User: A methionine lies among the acidic side chains of a helical patch on my target, the bacterial nucleoside diphosphate kinase regulator. How does my minibinder meet it?

Target: MHVENVEPIIVSTLDMDRISELLDTLPVLDKQLEQLEMELDRATIVAPNEMPGDVVTMNSTVTFKLLESGKTMEKTLVYPNEVKSEQDVSVFAPVGSALLGLSVGQKLKWPLPGGNTQTIEIVEISYQPERSGDFSL

Starting binder: SREAVRRLQESLIRLNEALEAEGAPSNAEETVRRLYRIIDEAKAEGVSLETILMLAKMFARRANRRFGLGISLEAVARRVAQ

Structure prediction before any mutation:
Amino acid sequence: MHVENVEPIIVSTLDMDRISELLDTLPVLDKQLEQLEMELDRATIVAPNEMPGDVVTMNSTVTFKLLESGKTMEKTLVYPNEVKSEQDVSVFAPVGSALLGLSVGQKLKWPLPGGNTQTIEIVEISYQPERSGDFSL
Amino acid sequence: SREAVRRLQESLIRLNEALEAEGAPSNAEETVRRLYRIIDEAKAEGVSLETILMLAKMFARRANRRFGLGISLEAVARRVAQ
């Protein structure tokens, strides 16, 4: 049952507060969002100005590779109500919740319907608000 | 400090584990008493009230959703503030 990263993710105080506030607005959490909530419980919490530059944060633009297919994708991780284009992925969507807090070079396995798996590898973070000093996004 | 925040997180995780392990919902009054002790200890260790509130609300929301405990988020906020 190796489907997830076992190390704590790194999340800023700002992102933690905003994500938890949005989770509070939902009357019921499905299993994927319950898992996100559990990941946040055990997360390493840092101030935004102490966030490592190679960690996926809210509003980061991330390049990742789907190892089984060899496909590479670039997505911007956003809050659910801020999805504007196909480039955006919601932190509440399965892929988005899996990306949050991962570091460049890190891999995560993802179960697929039918018993197959998908492995995601973080290749690059082309934009991270914290690295750019954009703490107000 | 980071160590104090980690101890707060760990205490809340242990409380959640206790709820999970009992096999039946804990009495909400007992859970609230333990939560308040955790809040008080974190305040004594100098964790910011904002951080304590954020983490305590996350715990209470999940406990309410998972176990039907009915913990008042307003009461939690009042406890943190006093």

Model: That is the target's Met16, touched by Met54 and Met58 on the binder's third helix. Further along that helix, Arg61, Arg62 and Arg65 form salt bridges with target Asp24, Asp41 and Glu37, respectively. Binder Gln9, on the first helix, rests against target Ile45. All structures and all gains or losses in binding here are computed, with no measurement to confirm them.

User: Call the best design so far the reference. What do V47A and M58F do to the starting binder?

Model: Binder Val47 is in a loop with no steady target contact, while Met58 touches target Met16, Ser20 and Leu40. The mutant is predicted to boost binding and becomes the reference. Phe58 keeps those neighbours and adds target Glu37 and Asp41, while binder Lys57 and Arg61 now pair with target Asp17. Arg61 loses its former salt bridge and Gln9 some contacts. The ring probably fills the space between the target's helices better, though its effect is not isolated.

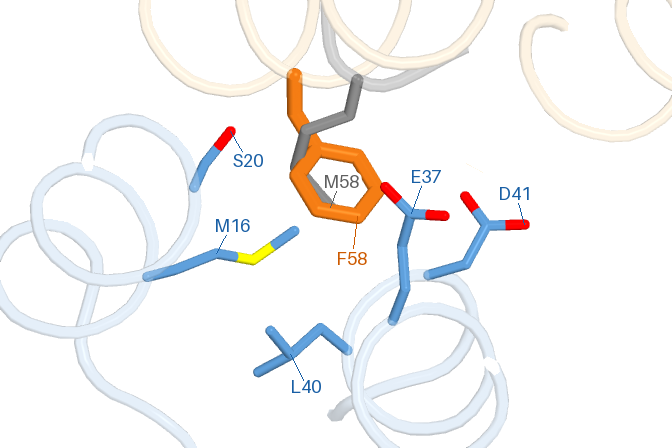
M58F beside target Met16, Ser20 and Leu40, with the old side chain gray, the new one orange and target residues blue. In every panel, a dashed line is a polar contact in that particular model; the description keeps to bonds found in a majority of the models.

User: What about R62N with R65T?

Model: Both binder arginines pair with target Glu37; Arg62 also pairs with target Asp41, and Arg65 touches target Leu29. The mutant ranks far worse. It cannot be placed reliably on the target, plausibly because short, neutral side chains offer neither the reach nor the charge for those acids.

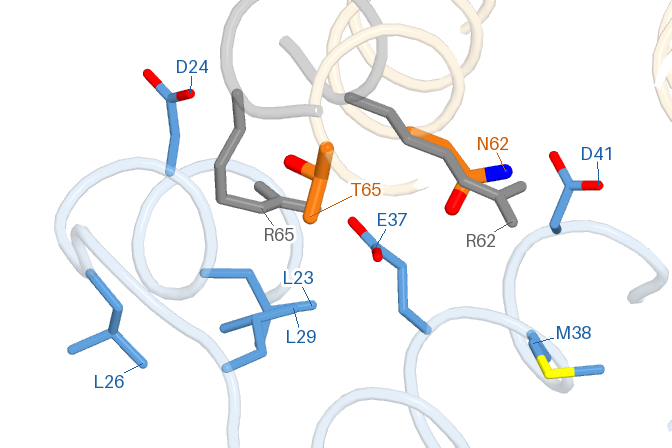
R62N and R65T with target Leu29, Glu37 and Asp41.

User: And L53A with L55V, also on the third helix?

Model: Binder Leu53 has no regular target partner, and Leu55 leans on target Met16. Predicted binding is essentially unchanged, so the reference stays. Val55 only grazes target Ile45, against which binder Gln9 settles again. Some trimming appears tolerable here.

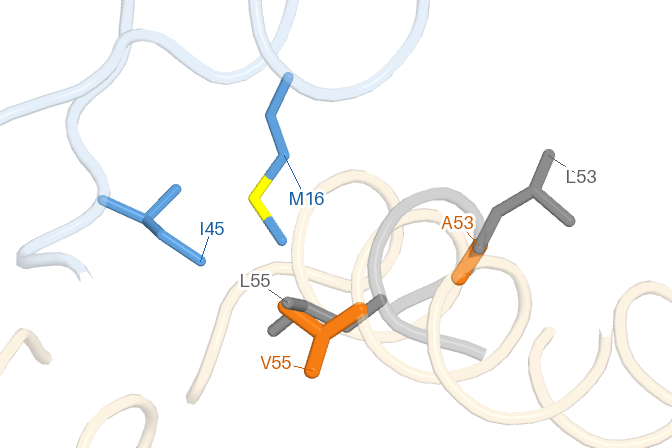
L53A and L55V with target Met16 and Ile45.

User: How does Q9Y with K57V fare?

Model: Binder Gln9 hydrogen-bonds to the backbone of target Ala43, and Lys57 pairs with target Asp17. These substitutions are predicted to weaken binding greatly, and no dependable bound arrangement emerges. Valine cannot form a salt bridge, and tyrosine may fit poorly against the backbone; either could be responsible.

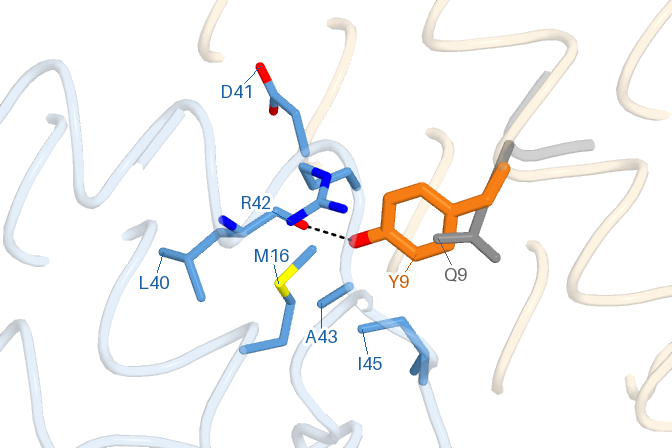
Q9Y near target Asp41, Ala43 and Ile45.

User: Suppose the substitutions are A28V and K57D.

Model: Binder Ala28, on the second helix, makes no lasting target contact, whereas Lys57 has its bridge to target Asp17. The modelled interface deteriorates sharply. Neither new residue engages the target, and binder Arg61 lets go of target Asp17 and Glu21 to pair with Asp24. Repulsion between the new aspartate and Asp17 is a likely cause.

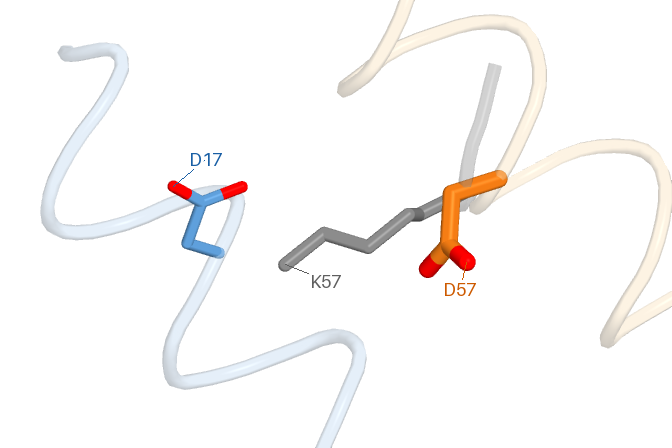
K57D with target Asp17.

User: What happens with R6Q and F58Y?

Model: On the binder's first helix, Arg6 brushes target Arg42, Ala43 and Thr44. Binder Phe58 sits among target Met16, Ser20, Glu37, Leu40 and Asp41. The mutant underperforms in silico. Gln6 loses touch, although Tyr58 hydrogen-bonds to Asp41 and the Glu37 backbone, and binder Arg66 gains a bridge to Glu37. Those bonds may not repay the cost of taking a hydroxyl out of water, or losing Arg6 may matter.

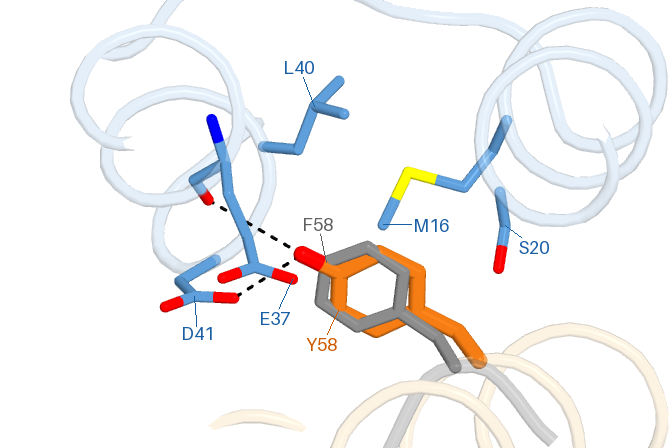
F58Y among target Met16, Glu37, Leu40 and Asp41.

User: How about M54A with K57R?

Model: Binder Met54 touches target Thr13, Met16, Asp17 and Ile45, and Lys57 pairs with that same aspartate. This mutant ranks better, and both substitutions enter the reference. Ala54 retains only Thr13, Arg57 preserves the salt bridge, and binder Thr51 now meets Thr13 too. A smaller residue may let the helix seat more comfortably, or arginine may suit the carboxylate better; the effects cannot be separated.

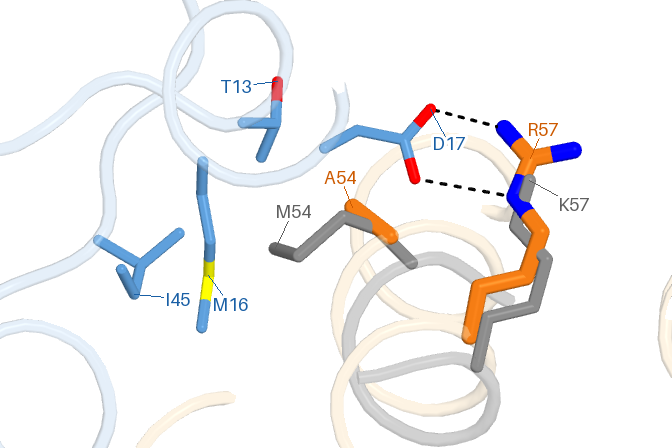
M54A and K57R with target Thr13, Met16 and Asp17.

User: What follows from A54L and L55P?

Model: Binder Ala54 rests on target Thr13, and Leu55 on target Met16. The pair is predicted to diminish binding severely, leaving the binder's position uncertain. Proline lacks the backbone hydrogen a helix needs and may distort this one, which obscures any effect of leucine.

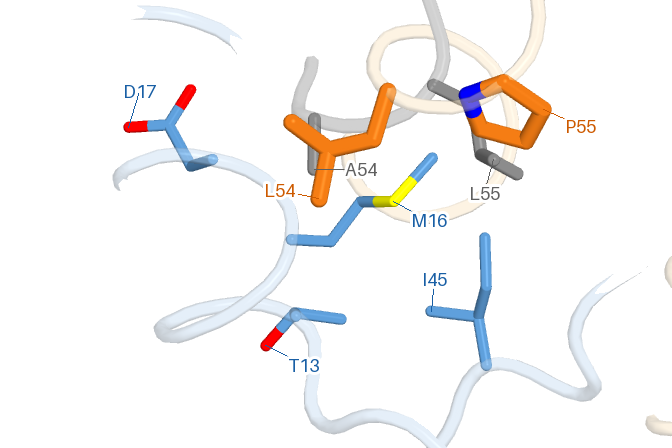
A54L and L55P with target Thr13, Met16 and Ile45.

User: And R2V with A54H?

Model: Binder Arg2, on the first helix, lightly touches target Ile45, Val46 and Glu50, while Ala54 meets target Thr13. The mutant ranks much worse. Val2 holds no steady contact, but His54 keeps Thr13 and hydrogen-bonds to target Asp17. The contacts alone hardly explain so large a drop, though histidine might crowd the salt bridges around Asp17.

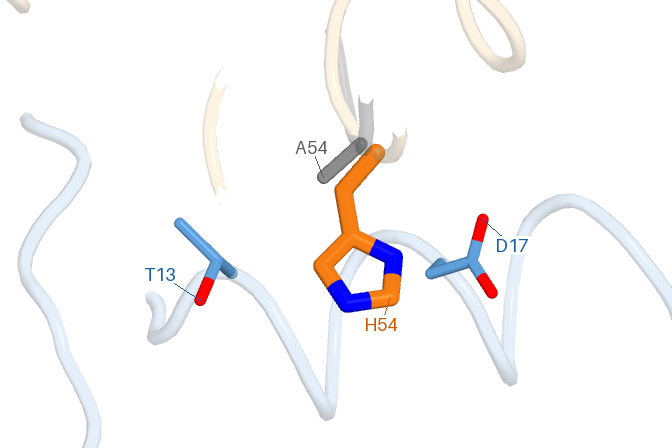
A54H beside target Thr13 and Asp17.

User: What do V5W and Q9F do on the first helix?

Model: Binder Val5 skims target Ile45, and Gln9 bonds to the backbone of target Ala43. The modelled interface deteriorates. Neither ring finds a stable partner. Binder Arg6 takes over the backbone bond, but Glu10 approaches the like-charged target Asp41, and binder Arg62 loses its bridge to target Glu37. The added bulk seems to shift the binder.

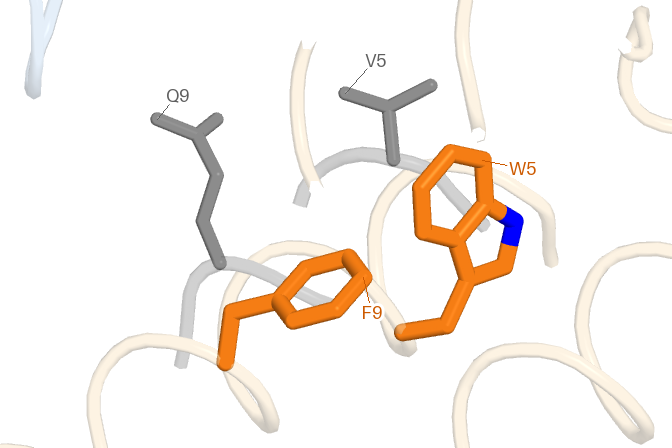
V5W and Q9F, with the old binder overlaid on the new pose and no target residue near enough to draw.

User: What if R57Y accompanies F58Y?

Model: Binder Arg57 pairs with target Asp17, and Phe58 occupies the patch around target Met16 and Leu40. This mutant underperforms badly in silico. Tyr57 scarcely reaches Asp17, while Tyr58 again bonds to target Asp41 and the Glu37 backbone. The lost charge pair probably hurts, and the hydroxyl at 58 may add to the cost.

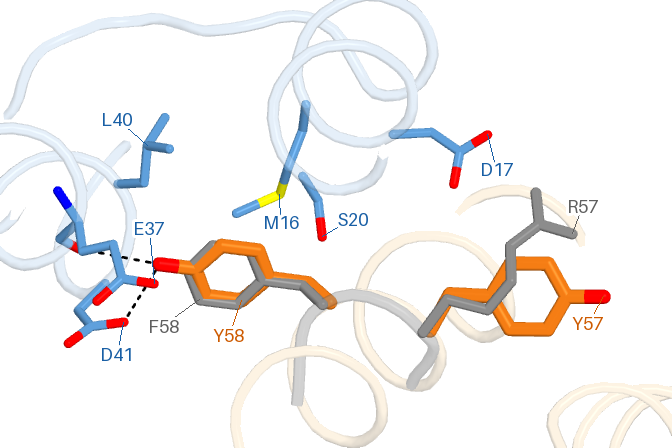
R57Y and F58Y with target Asp17, Glu37 and Asp41.

User: How do F58G and R61L compare with the reference?

Model: Binder Phe58 covers that same patch, and Arg61 bridges to target Asp17 while lying along Ser20, Glu21 and Asp24. Binding is predicted to weaken drastically, with no trustworthy placement of the binder. Losing both the ring's packing and a neighbouring charge is the likely reason, and glycine may also loosen the helix.

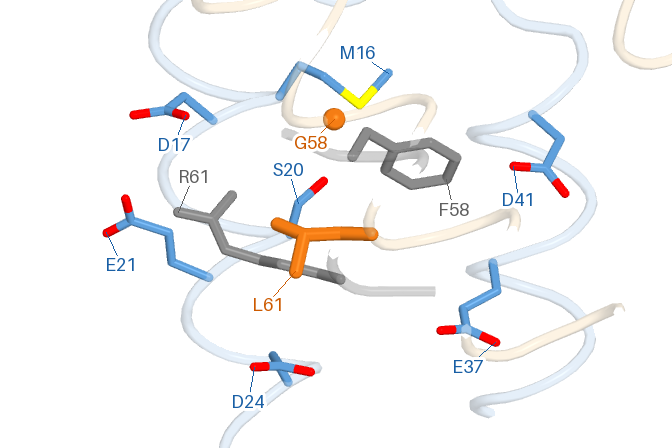
F58G and R61L with target Met16, Asp17, Ser20 and Asp24.

User: What about R61N with R65D?

Model: Binder Arg61 pairs with target Asp17; binder Arg65 pairs with target Glu37 and touches Leu29. The mutant ranks far below the reference, and its contacts cannot be read with confidence. Removing positive charges while adding a negative one presumably suits this acidic surface poorly.

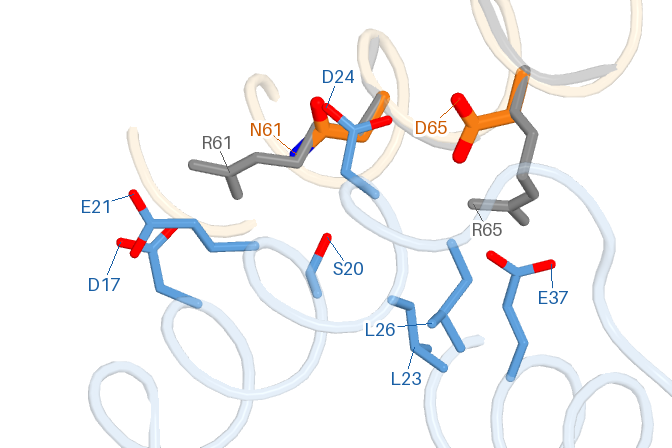
R61N and R65D overlaid on the earlier design's pose, with target Asp17, Asp24 and Glu37.

User: And R62V with R65A?

Model: These binder arginines share target Glu37, with Arg62 also reaching target Asp41 and Arg65 target Leu29. The substitutions are predicted to diminish binding greatly, and no convincing complex results. Nonpolar replacements fare like the earlier polar ones, suggesting that charge or length matters at one or both positions.

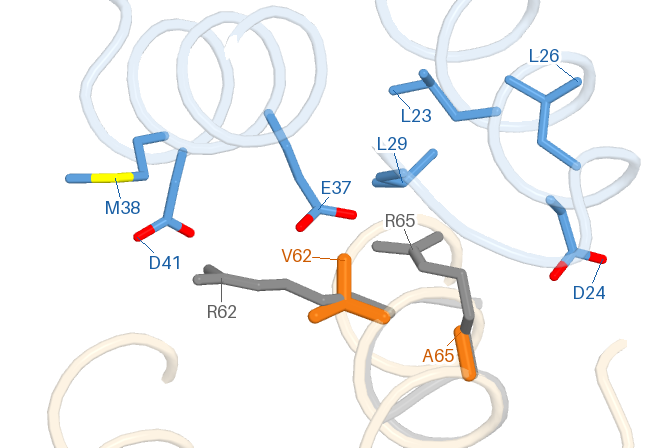
R62V and R65A with target Leu29, Glu37 and Asp41.

User: What comes of A4K and T51D?

Model: Binder Ala4, on the first helix, has no steady partner; Thr51, early in the third, touches target Thr13. The modelled interface improves, making this the reference. Asp51 adds a hydrogen bond to Thr13, while Lys4 stays free of the target. Binder Val5 and Gln9 settle on target Ile45, and binder Arg2 gains a backbone hydrogen bond with target Glu50, though Phe58 loses target Glu37. The carboxylate may anchor this end of the helix, but an indirect contribution from Lys4 remains possible.

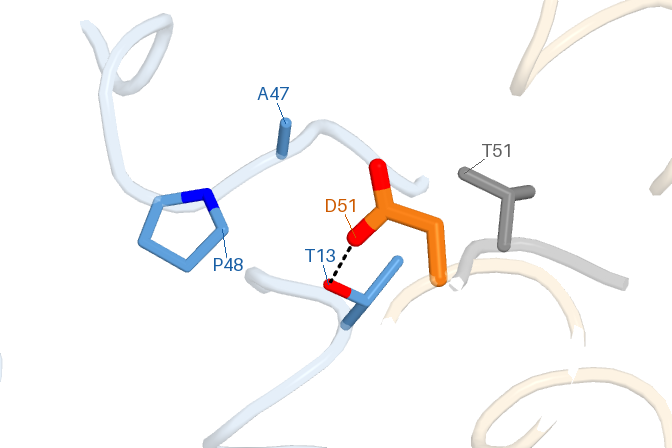
T51D with target Thr13, Ala47 and Pro48.

User: How does R2M with R61K fare?

Model: Binder Arg2 now touches target Val46 as well as Glu50, and Arg61 spans target Asp17, Ser20, Glu21 and Asp24. The mutant ranks far worse. Met2 simply rests on Glu50, and Lys61 keeps only Asp24. Binder Arg65 gains a bridge to Asp24 but loses its bond to the backbone of target Leu26. Charge alone may be insufficient at 61, where arginine offers a longer, broader group, although R2M could share the blame.

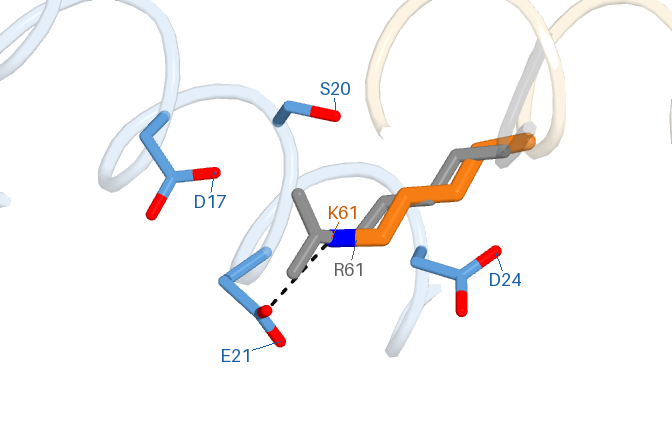
R61K with target Asp17, Ser20, Glu21 and Asp24.

User: What about S1N with R61Q?

Model: Ser1, at the binder's tip, grazes target Glu50, while Arg61 holds target Asp17 and its neighbours. The pair is predicted to weaken binding substantially. Asn1 only brushes target Ala47 and Glu50. Gln61 hydrogen-bonds to target Ser20 and touches Asp24, and binder Arg65 again loses target Leu26. A neutral hydrogen bond seems a poor replacement for the salt bridge.

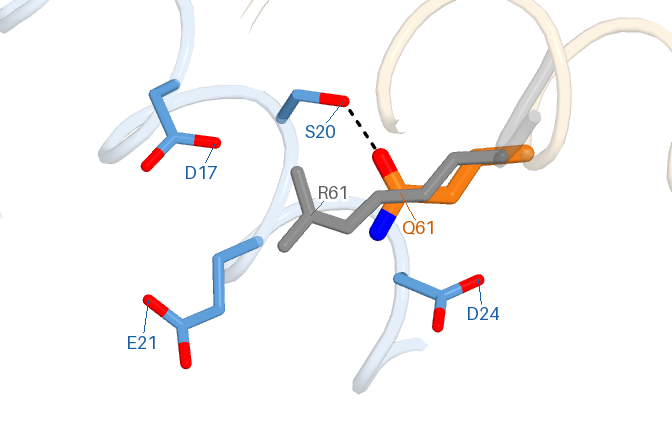
R61Q with target Asp17, Ser20, Glu21 and Asp24.

User: And R62Q with G70D?

Model: Binder Arg62 bridges to target Glu37 and Asp41; Gly70 sits in a binder loop without steady target contact. The mutant underperforms by a wide margin in silico. Gln62 touches Glu37 and bonds to its backbone, while Asp70 finds no partner. The missing salt bridges probably dominate, though aspartate could also strain the loop or add unwelcome negative charge.

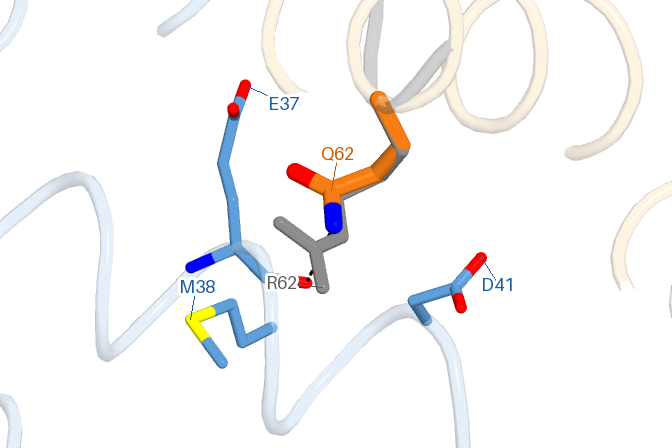
R62Q with target Glu37, Met38 and Asp41, the old binder overlaid on the new pose.

User: Which design is best overall?

Model: The one carrying A4K, V47A, T51D, M54A, K57R and M58F. It ranks far better than the start, and its interface is predicted with confidence.

Its sequence: SREKVRRLQESLIRLNEALEAEGAPSNAEETVRRLYRIIDEAKAEGASLEDILALARFFARRANRRFGLGISLEAVARRVAQ

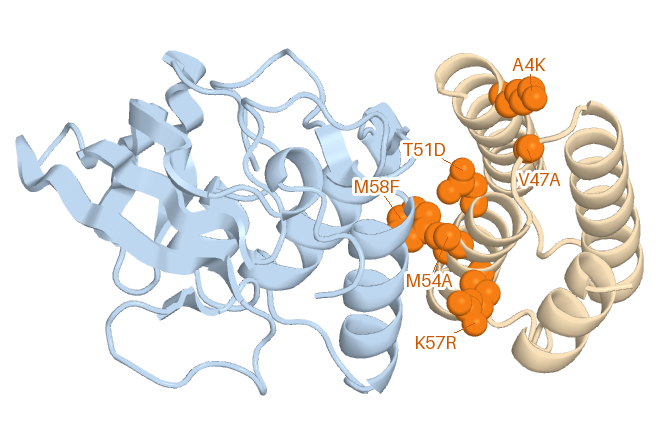
The whole final complex, with the target pale blue, the binder pale orange and side chains that differ from the start as orange spheres.

User: So what does this target want from a binder?

Model: The predictions favor a helix with a nonpolar centre flanked by positive charges. Phenylalanine at binder position 58 covers target Met16 and Leu40. Binder Arg57 and Arg61 pair with target Asp17, while Arg62 and Arg65 serve the acids at target positions 37 and 41. Near target Thr13, the favored binder has a hydrogen-bond acceptor at 51, a small residue at 54 and an aliphatic one at 55. On its first helix, Val5 and Gln9 lie against target Ile45, and Arg2 reaches target Val46 and Glu50.

Because the substitutions come in pairs, each single-position preference is an inference. Still, the predictions argue against neutralizing or reversing those third-helix charges, assuming lysine can replace Arg61, putting tyrosine at 58 or aromatic rings at 5 and 9, and placing proline or glycine within the main contact helix.